# Substitutions in a nanobody designed against ribosomal protein bL21

The target was the bacterial large ribosomal subunit protein bL21.

Target sequence: MYAIIEAKGFQFRVSPDDIIKIPYTEGKEGDKIRFDKVLFYHDGKKHVVGTPYIPGMYVEAEIVRHGREKKILVFRYIRRENMRRLKGHRQPFTEVKILKIAKEE

Starting nanobody, numbered sequentially along the chain: EVQLVESGGGLVQPGGSLRLSCAASGVTSSDYVMGWFRQAPGKGREFVATHLSEGGTDRTNYADSVKGRFTISRDNAGNSVYLQMNSLRAEDTAVYYCLFLPFPEDNPHLVYKYWGQGTQVTVSS

The two are predicted to dock like this:
């Protein structure tokens, strides 16, 4: 069982109890957040695809922590000029724990 | 660079058949969703059919309006999907768009979404 959500312009495949990194999202550690842009849901037997989103479906998560990505050296195919422009860049992120995938009544 | 190449659209009479193809290049994934959506003039984009490939298991889903007439299939050798459209009706006239959602092996949570440019299907006498 999993869903694909859209958050901050990116898509994430999530299941209950997953801990994932997403782009920085405001909130304190322990705060509950809801993702209401659900593109896809698979219950283990069948799947549903949204156009663009599945109506009434959401994913609830809890903020675990905030941080910044360390290095960008994993972009090993970046041209030398682009590498220099990216050296000071550390992307802020929010780590969240996925609590449930649900549908509003 | 990921590219979706759609083909197979055209003009056909009611009751006729067409076969659409969509090939993804620039990325290879063993787990993915591929499928077809359509947009008629003045309407939003509508779900037609999807294929989920995951863990060696294949699953399909169809809109009620096309069940029994359309069949989605895939190419085991690559990231390609086909839509066999039989018993075409005037209401099937639309631009058909390919969707590709690859599930990258190196990041189990991040998913990318790609759309094709569309191929026109016109069902008319």
């Amino acid at each position: 069982m999993y869903a694909i959500i859209e958050a901050k312009g990116f898509q994430f495949r999530v299941s209950p109890d997953d801990i994932i990194k997403i782009p920085y999202t405001e909130g304190k550690e322990g705060d509950k957040i809801r993702f209401d842009k659900v593109l896809f849901y698979h219950d283990g037997k069948k799947h549903v695809v949204g156009t663009p989103y599945i109506p009434g479906m959401y994913v609830e998560a809890e903020i675990v922590r905030h941080g910044r990505e360390k290095k960008i050296l994993v972009f090993r195919y970046i041209r030398r000029e682009n590498m220099r422009r990216l050296k000071g860049h550390r992307q802020p992120f929010t780590e969240v724990k996925i609590l449930k995938i649900a549908k509003e009544e | 660079e990921v590219q979706l190449v759609e083909s197979g659209g055209g003009l056909v009479q009611p009751g006729g058949s067409l076969r659409l193809s969509c090939a993804a290049s620039g990325v290879t994934s063993s787990d993915y969703v591929m499928g077809w959506f359509r947009q008629a003039p003045g309407k939003g984009r509508e779900f037609v059919a999807t294929h989920l490939s995951e863990g060696g298991t294949d699953r399909t889903n169809y809109a009620d309006s096309v069940k029994g007439r359309f069949t989605i299939s895939r190419d085991n050798a690559g990231n390609s999907v086909y839509l066999q459209m039989n018993s075409l009706r005037a209401e099937d006239t639309a631009v058909y768009y390919c969707l590709f959602l690859p599930f990258p092996e190196d990041n189990p949570h991040l998913v990318y979404k790609y759309w094709g440019q569309g191929t026109q299907v016109t069902v008319s006498s």

All structures and binding outcomes described here came from computation, and none was measured.

1. L101R, in CDR3, was predicted to impair binding severely. The original leucine only grazed target I4, but with arginine the complex could not be modelled with confidence. A long, charged side chain may have been hard to accommodate beside this hydrophobic residue. The starting design remained the parent sequence.

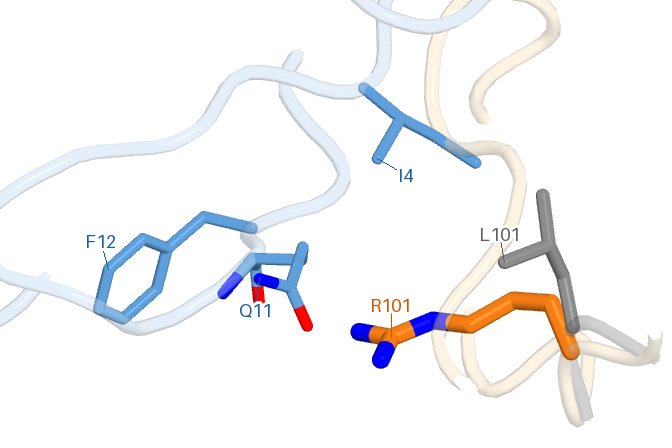
L101R laid onto the parent's pose near target I4, Q11 and F12, with the old side chain gray, the new one orange and target residues blue. Each close-up shows one of several predicted models, with close polar atoms joined by dashes; the discussion ignores those that don't recur across predictions.

2. The CDR2 substitution R59K was predicted to be tolerated, with little change in binding. Arginine had rested against target H42 and K45 and hydrogen-bonded to the K45 backbone. Lysine, also long and positively charged, lost the H42 contact but kept those with K45. The parent sequence retained arginine.

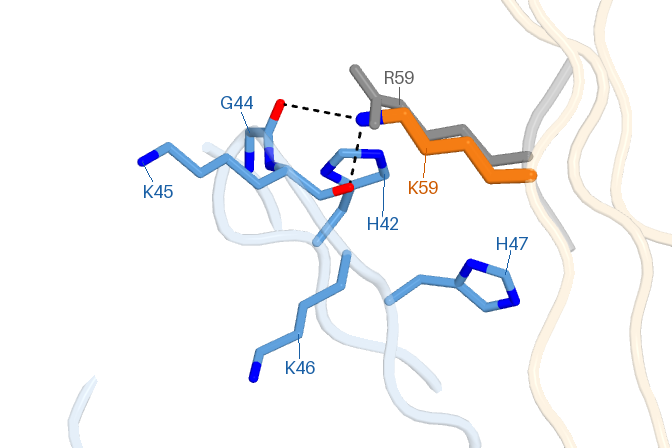
R59K beside target H42, G44, K45, K46 and H47.

3. P102A, in CDR3, was predicted to improve binding. Neither proline nor alanine touched the target consistently, so the contacts did not explain the gain. Removing the proline ring may have let the loop settle more comfortably. This variant became the parent sequence.

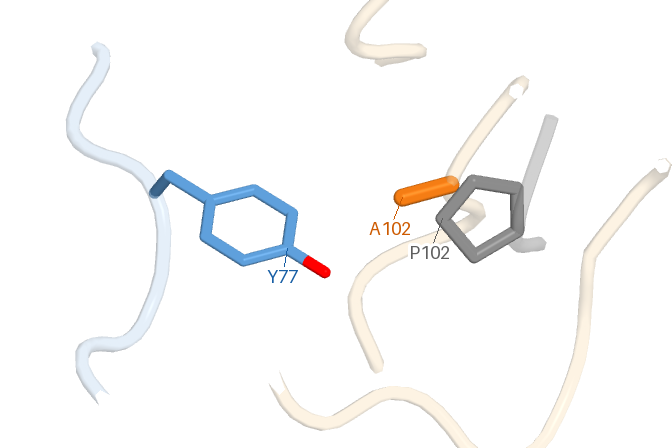
P102A, with target Y77 shown.

4. In CDR2, S53V was predicted to be advantageous. Neither side chain made a lasting contact with the target. Valine favors an extended backbone and might have steadied its binder neighbors L52 and E54, which did reach the target. The parent sequence now carried both P102A and S53V.

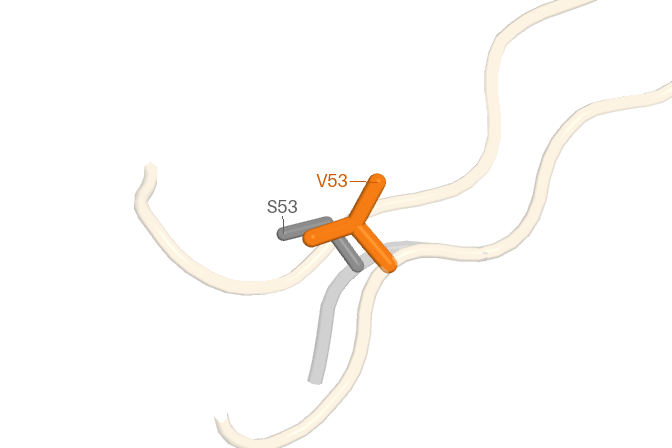
S53V, with no target residue close enough to be drawn.

5. R59Y was predicted to impair binding and was not kept. Tyrosine lay against target H42 and K45, and its hydrogen bond went to the backbone of G44 instead of K45. Elsewhere, binder F47 replaced binder F37 against target T51, and binder E54 gained a hydrogen bond to target H42. Fitting the rigid ring may have disturbed the surrounding interface.

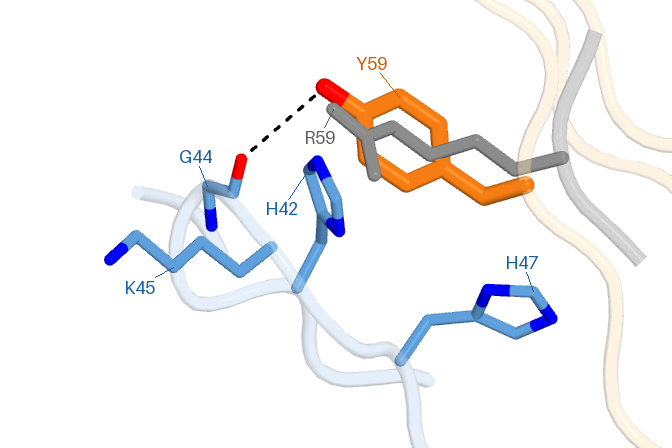
R59Y among target H42, G44, K45 and H47.

6. The variant with T50Y, in CDR2, was predicted to be strongly damaging. Threonine had hydrogen-bonded to target H47 and sat against V49. Tyrosine did both and also reached target F40, but binder V33 lost its contact with F40 and binder L52 its contact with target H42. The large ring probably crowded out these neighbors, and the substitution was dropped.

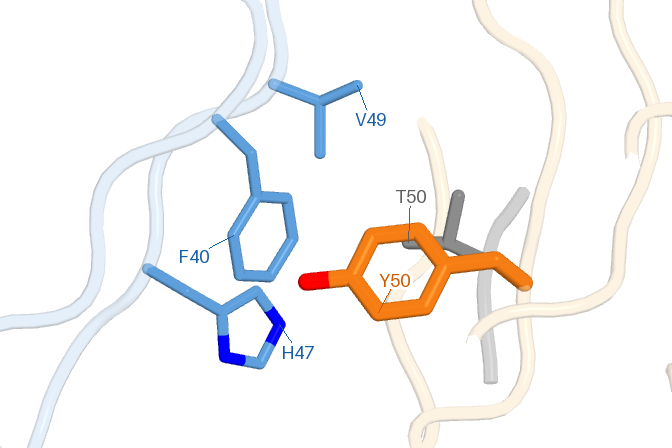
T50Y with target F40, H47 and V49.

7. Binding was predicted to be impaired by R59P, which was set aside. Proline could not donate the hydrogen bond to the target K45 backbone and only brushed H42, K45 and H47. Binder E54 left target Y2 and hydrogen-bonded to H42, while binder F37 lost target T51. The last two changes had also accompanied tyrosine, suggesting that both rings unsettled the wider interface.

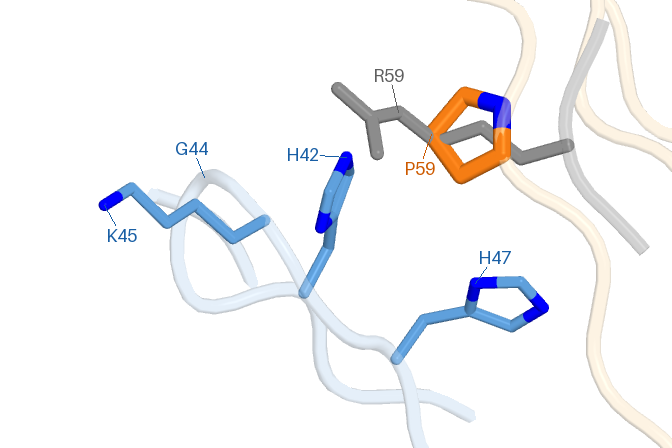
R59P near target H42, G44, K45 and H47.

8. R59D was predicted to be tolerated despite reversing the charge. In place of arginine's contacts with target K45, aspartate lay against K46 and H47, forming a salt bridge with K46 and hydrogen bonds to the side chain and backbone of H47. Positive charge was apparently not required here. With no clear gain, the parent sequence was unchanged.

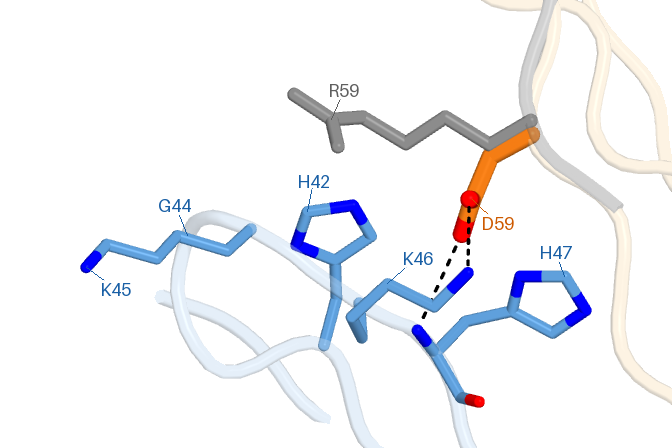
R59D alongside target H42, G44, K45, K46 and H47.

9. In CDR3, L110K was predicted to impair binding. Leucine had nestled against target F12, whereas lysine made only glancing contact with F10 and Q11. Binder R59 gained a hydrogen bond to the target G44 backbone, but this seemingly did not make up for the lost hydrophobic contact. Leucine was retained.

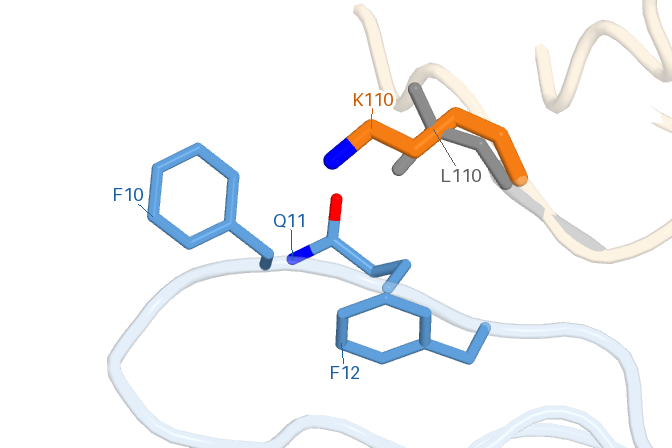
L110K next to target F10, Q11 and F12.

10. The CDR2 substitution L52R was predicted to be highly damaging and was discarded. Leucine had fitted against the rings of target F40 and H42, and no reliable binding arrangement emerged with arginine. The longer, charged side chain was probably a poor match for this aromatic surface, especially with target R13 nearby.

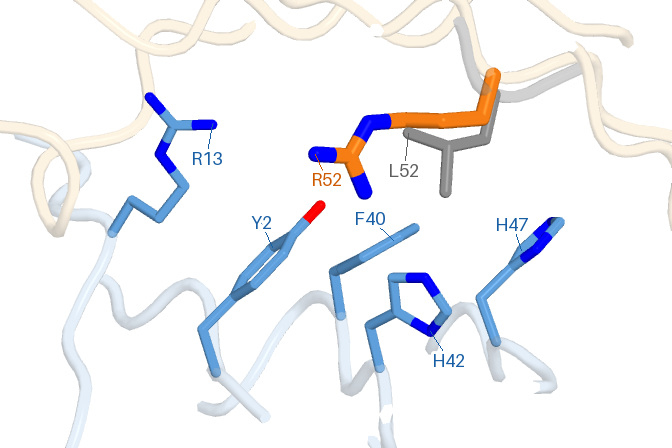
L52R laid onto the parent's pose, with target Y2, R13, F40, H42 and H47.

11. E54D, in CDR2, was predicted to impair binding. Glutamate had lain against target Y2, hydrogen-bonded to it and formed a salt bridge with R13. Aspartate, one carbon shorter, kept only the hydrogen bond, although binder R59 picked up contacts with target H42 and the G44 backbone. Reach seemed to matter as well as charge, and glutamate stayed.

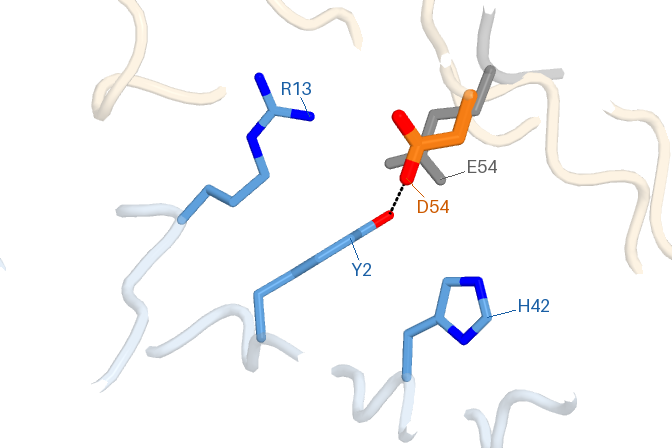
E54D with target Y2, R13 and H42.

12. A large impairment of binding was predicted for F103Q, in CDR3. The phenylalanine ring had covered target I4 and R13. Glutamine hydrogen-bonded to R13 but gave up that packing, and the hydrogen bonds from binder R59 to the target K45 backbone and from the binder P108 backbone to target R13 disappeared. A polar contact appeared to be a poor exchange for the ring, so the variant was dropped.

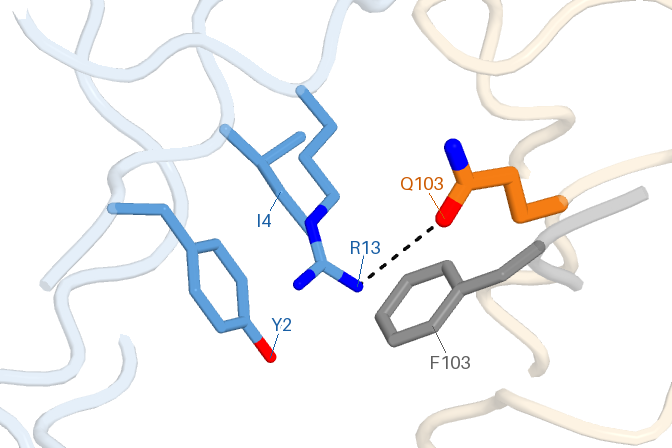
F103Q near target Y2, I4 and R13.

13. F103D was predicted to be severely damaging and was not carried forward. Aspartate might in principle have paired with target R13, but the variant yielded no dependable model of the complex. As with glutamine, losing the hydrophobic cover over target I4 and R13 was a plausible cause.

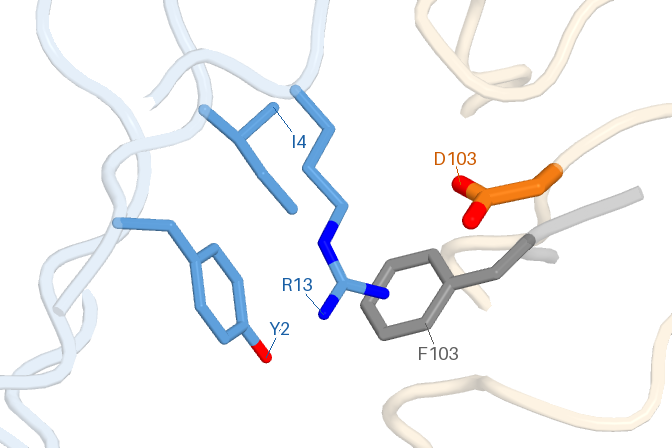
F103D and target Y2, I4 and R13.

14. R59L was predicted to leave binding about the same, so arginine was kept. Leucine lost the hydrogen bond to the target K45 backbone and only skimmed H42, K45 and H47. This suggested that arginine's own contacts were dispensable, and that the penalties for tyrosine and proline came from their effects on other residues.

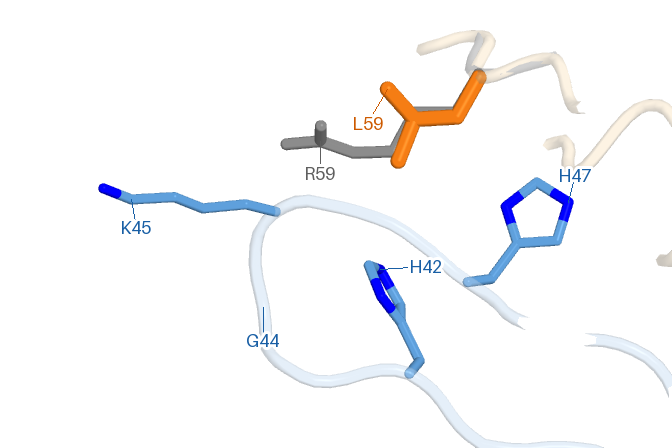
R59L beside target H42, G44, K45 and H47.

15. F103R was predicted to impair binding greatly. Arginine still lay against target R13, but it brought like charges together and lost I4. The binder P108 backbone no longer hydrogen-bonded to target R13, while binder L110 gained contact with target F10. Neutral, acidic and basic replacements had all fared badly, pointing to a need for the nonpolar ring, which stayed in the parent sequence.

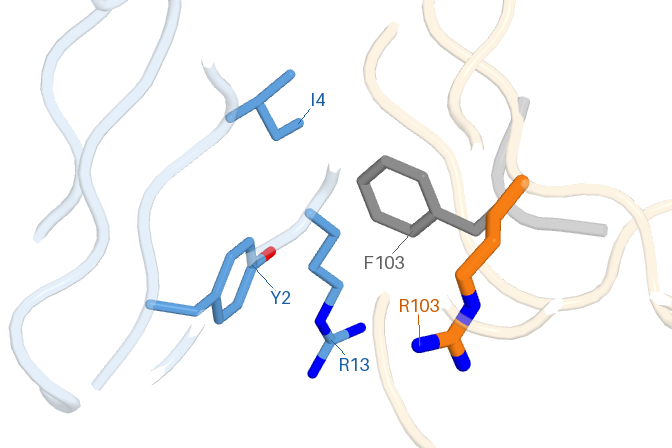
F103R by target Y2, I4 and R13.

16. The CDR3 variant V111I was predicted to be very damaging and was discarded. Valine had sat among target I4, Q11, F12 and R13, with a backbone-to-backbone hydrogen bond to Q11. With isoleucine, the position of the nanobody on the target became uncertain. The site may have been too snug for even one extra carbon.

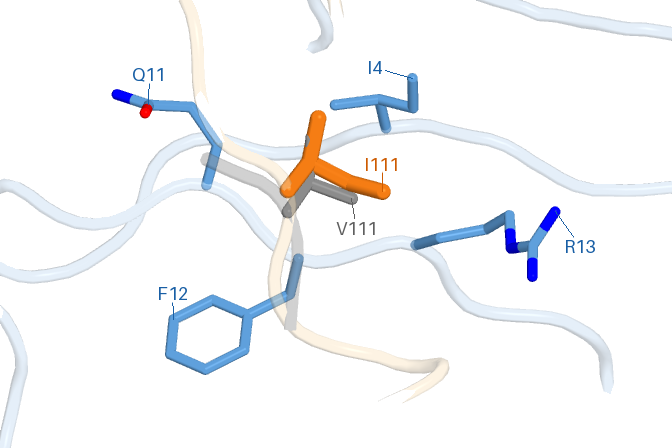
V111I amid target I4, Q11, F12 and R13.

17. T50E was predicted to impair binding sharply. Glutamate hydrogen-bonded to target H42 as well as H47, but lost threonine's contact with V49, and the nanobody shifted. Binder F37 moved from target T51 to H47, and binder L99 and L101 settled against target F40 and I4, respectively. As with tyrosine, binder V33 lost target F40 and binder L52 lost target H42, suggesting little room for a larger residue. Threonine was retained.

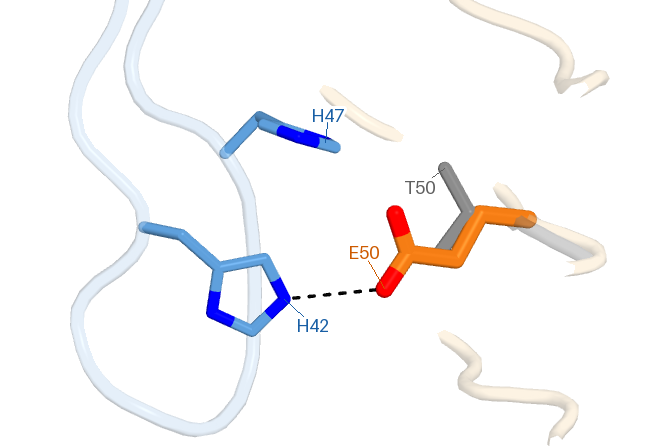
T50E with target H42 and H47, the parent binder laid onto the new pose.

18. For H109I, in CDR3, the predicted effect was strongly damaging. Histidine had rested against target D18 and I20 and hydrogen-bonded to the R13 backbone through both its own backbone and its side chain. Isoleucine kept the backbone bond and the I20 contact and added F12, but lost D18 and the side-chain bond. Hydrophobic contact apparently could not replace the polar ring, and histidine stayed.

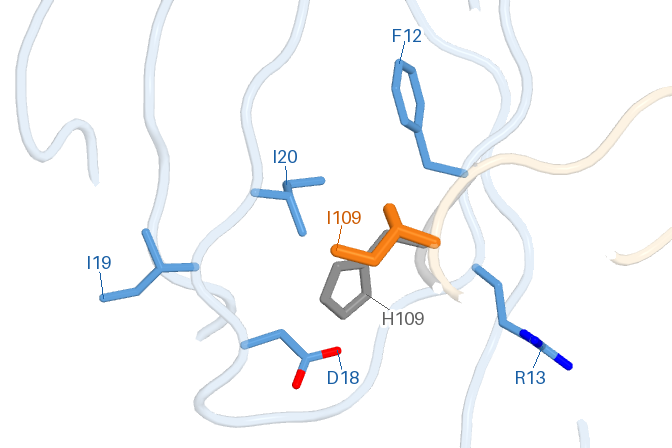
H109I with target F12, R13, D18, I19 and I20.

The best design carried P102A and S53V. It was predicted to bind far better than the starting nanobody, with a confidently modelled interface.

Final sequence: EVQLVESGGGLVQPGGSLRLSCAASGVTSSDYVMGWFRQAPGKGREFVATHLVEGGTDRTNYADSVKGRFTISRDNAGNSVYLQMNSLRAEDTAVYYCLFLAFPEDNPHLVYKYWGQGTQVTVSS

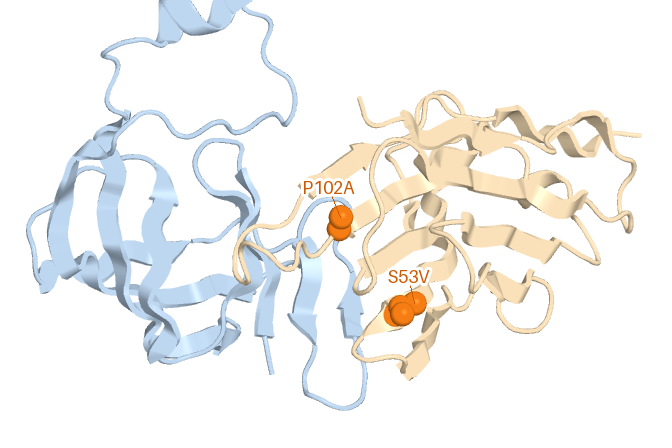
The whole final complex, with the target pale blue, the binder pale orange and the side chains that differ from the start as orange spheres.

Against this target, the predictions favored a CDR3 hydrogen-bonded along the backbone of target Q11 and R13. On the binder, they favored an aromatic ring at 103 over target I4 and R13, histidine at 109 for polar contact, a hydrophobic residue at 110 against target F12, and nothing larger than valine at 111. In CDR2, they favored a small threonine at 50 by target H47 and V49, leucine at 52 against target F40 and H42, and glutamate at 54, long enough to engage both target Y2 and R13. Binder V33, F37, F47, N61, P108 and K113 also made contacts but were not varied.

The predictions disfavored positive charge at binder positions 52, 101 and 110, polar or charged residues at 103, and extra bulk at 50. Position 59 accepted basic, acidic and aliphatic side chains, but not tyrosine or proline. Both predicted gains came from positions without steady target contact, so the favored approach was to preserve the central contacts and adjust the loop residues beside them.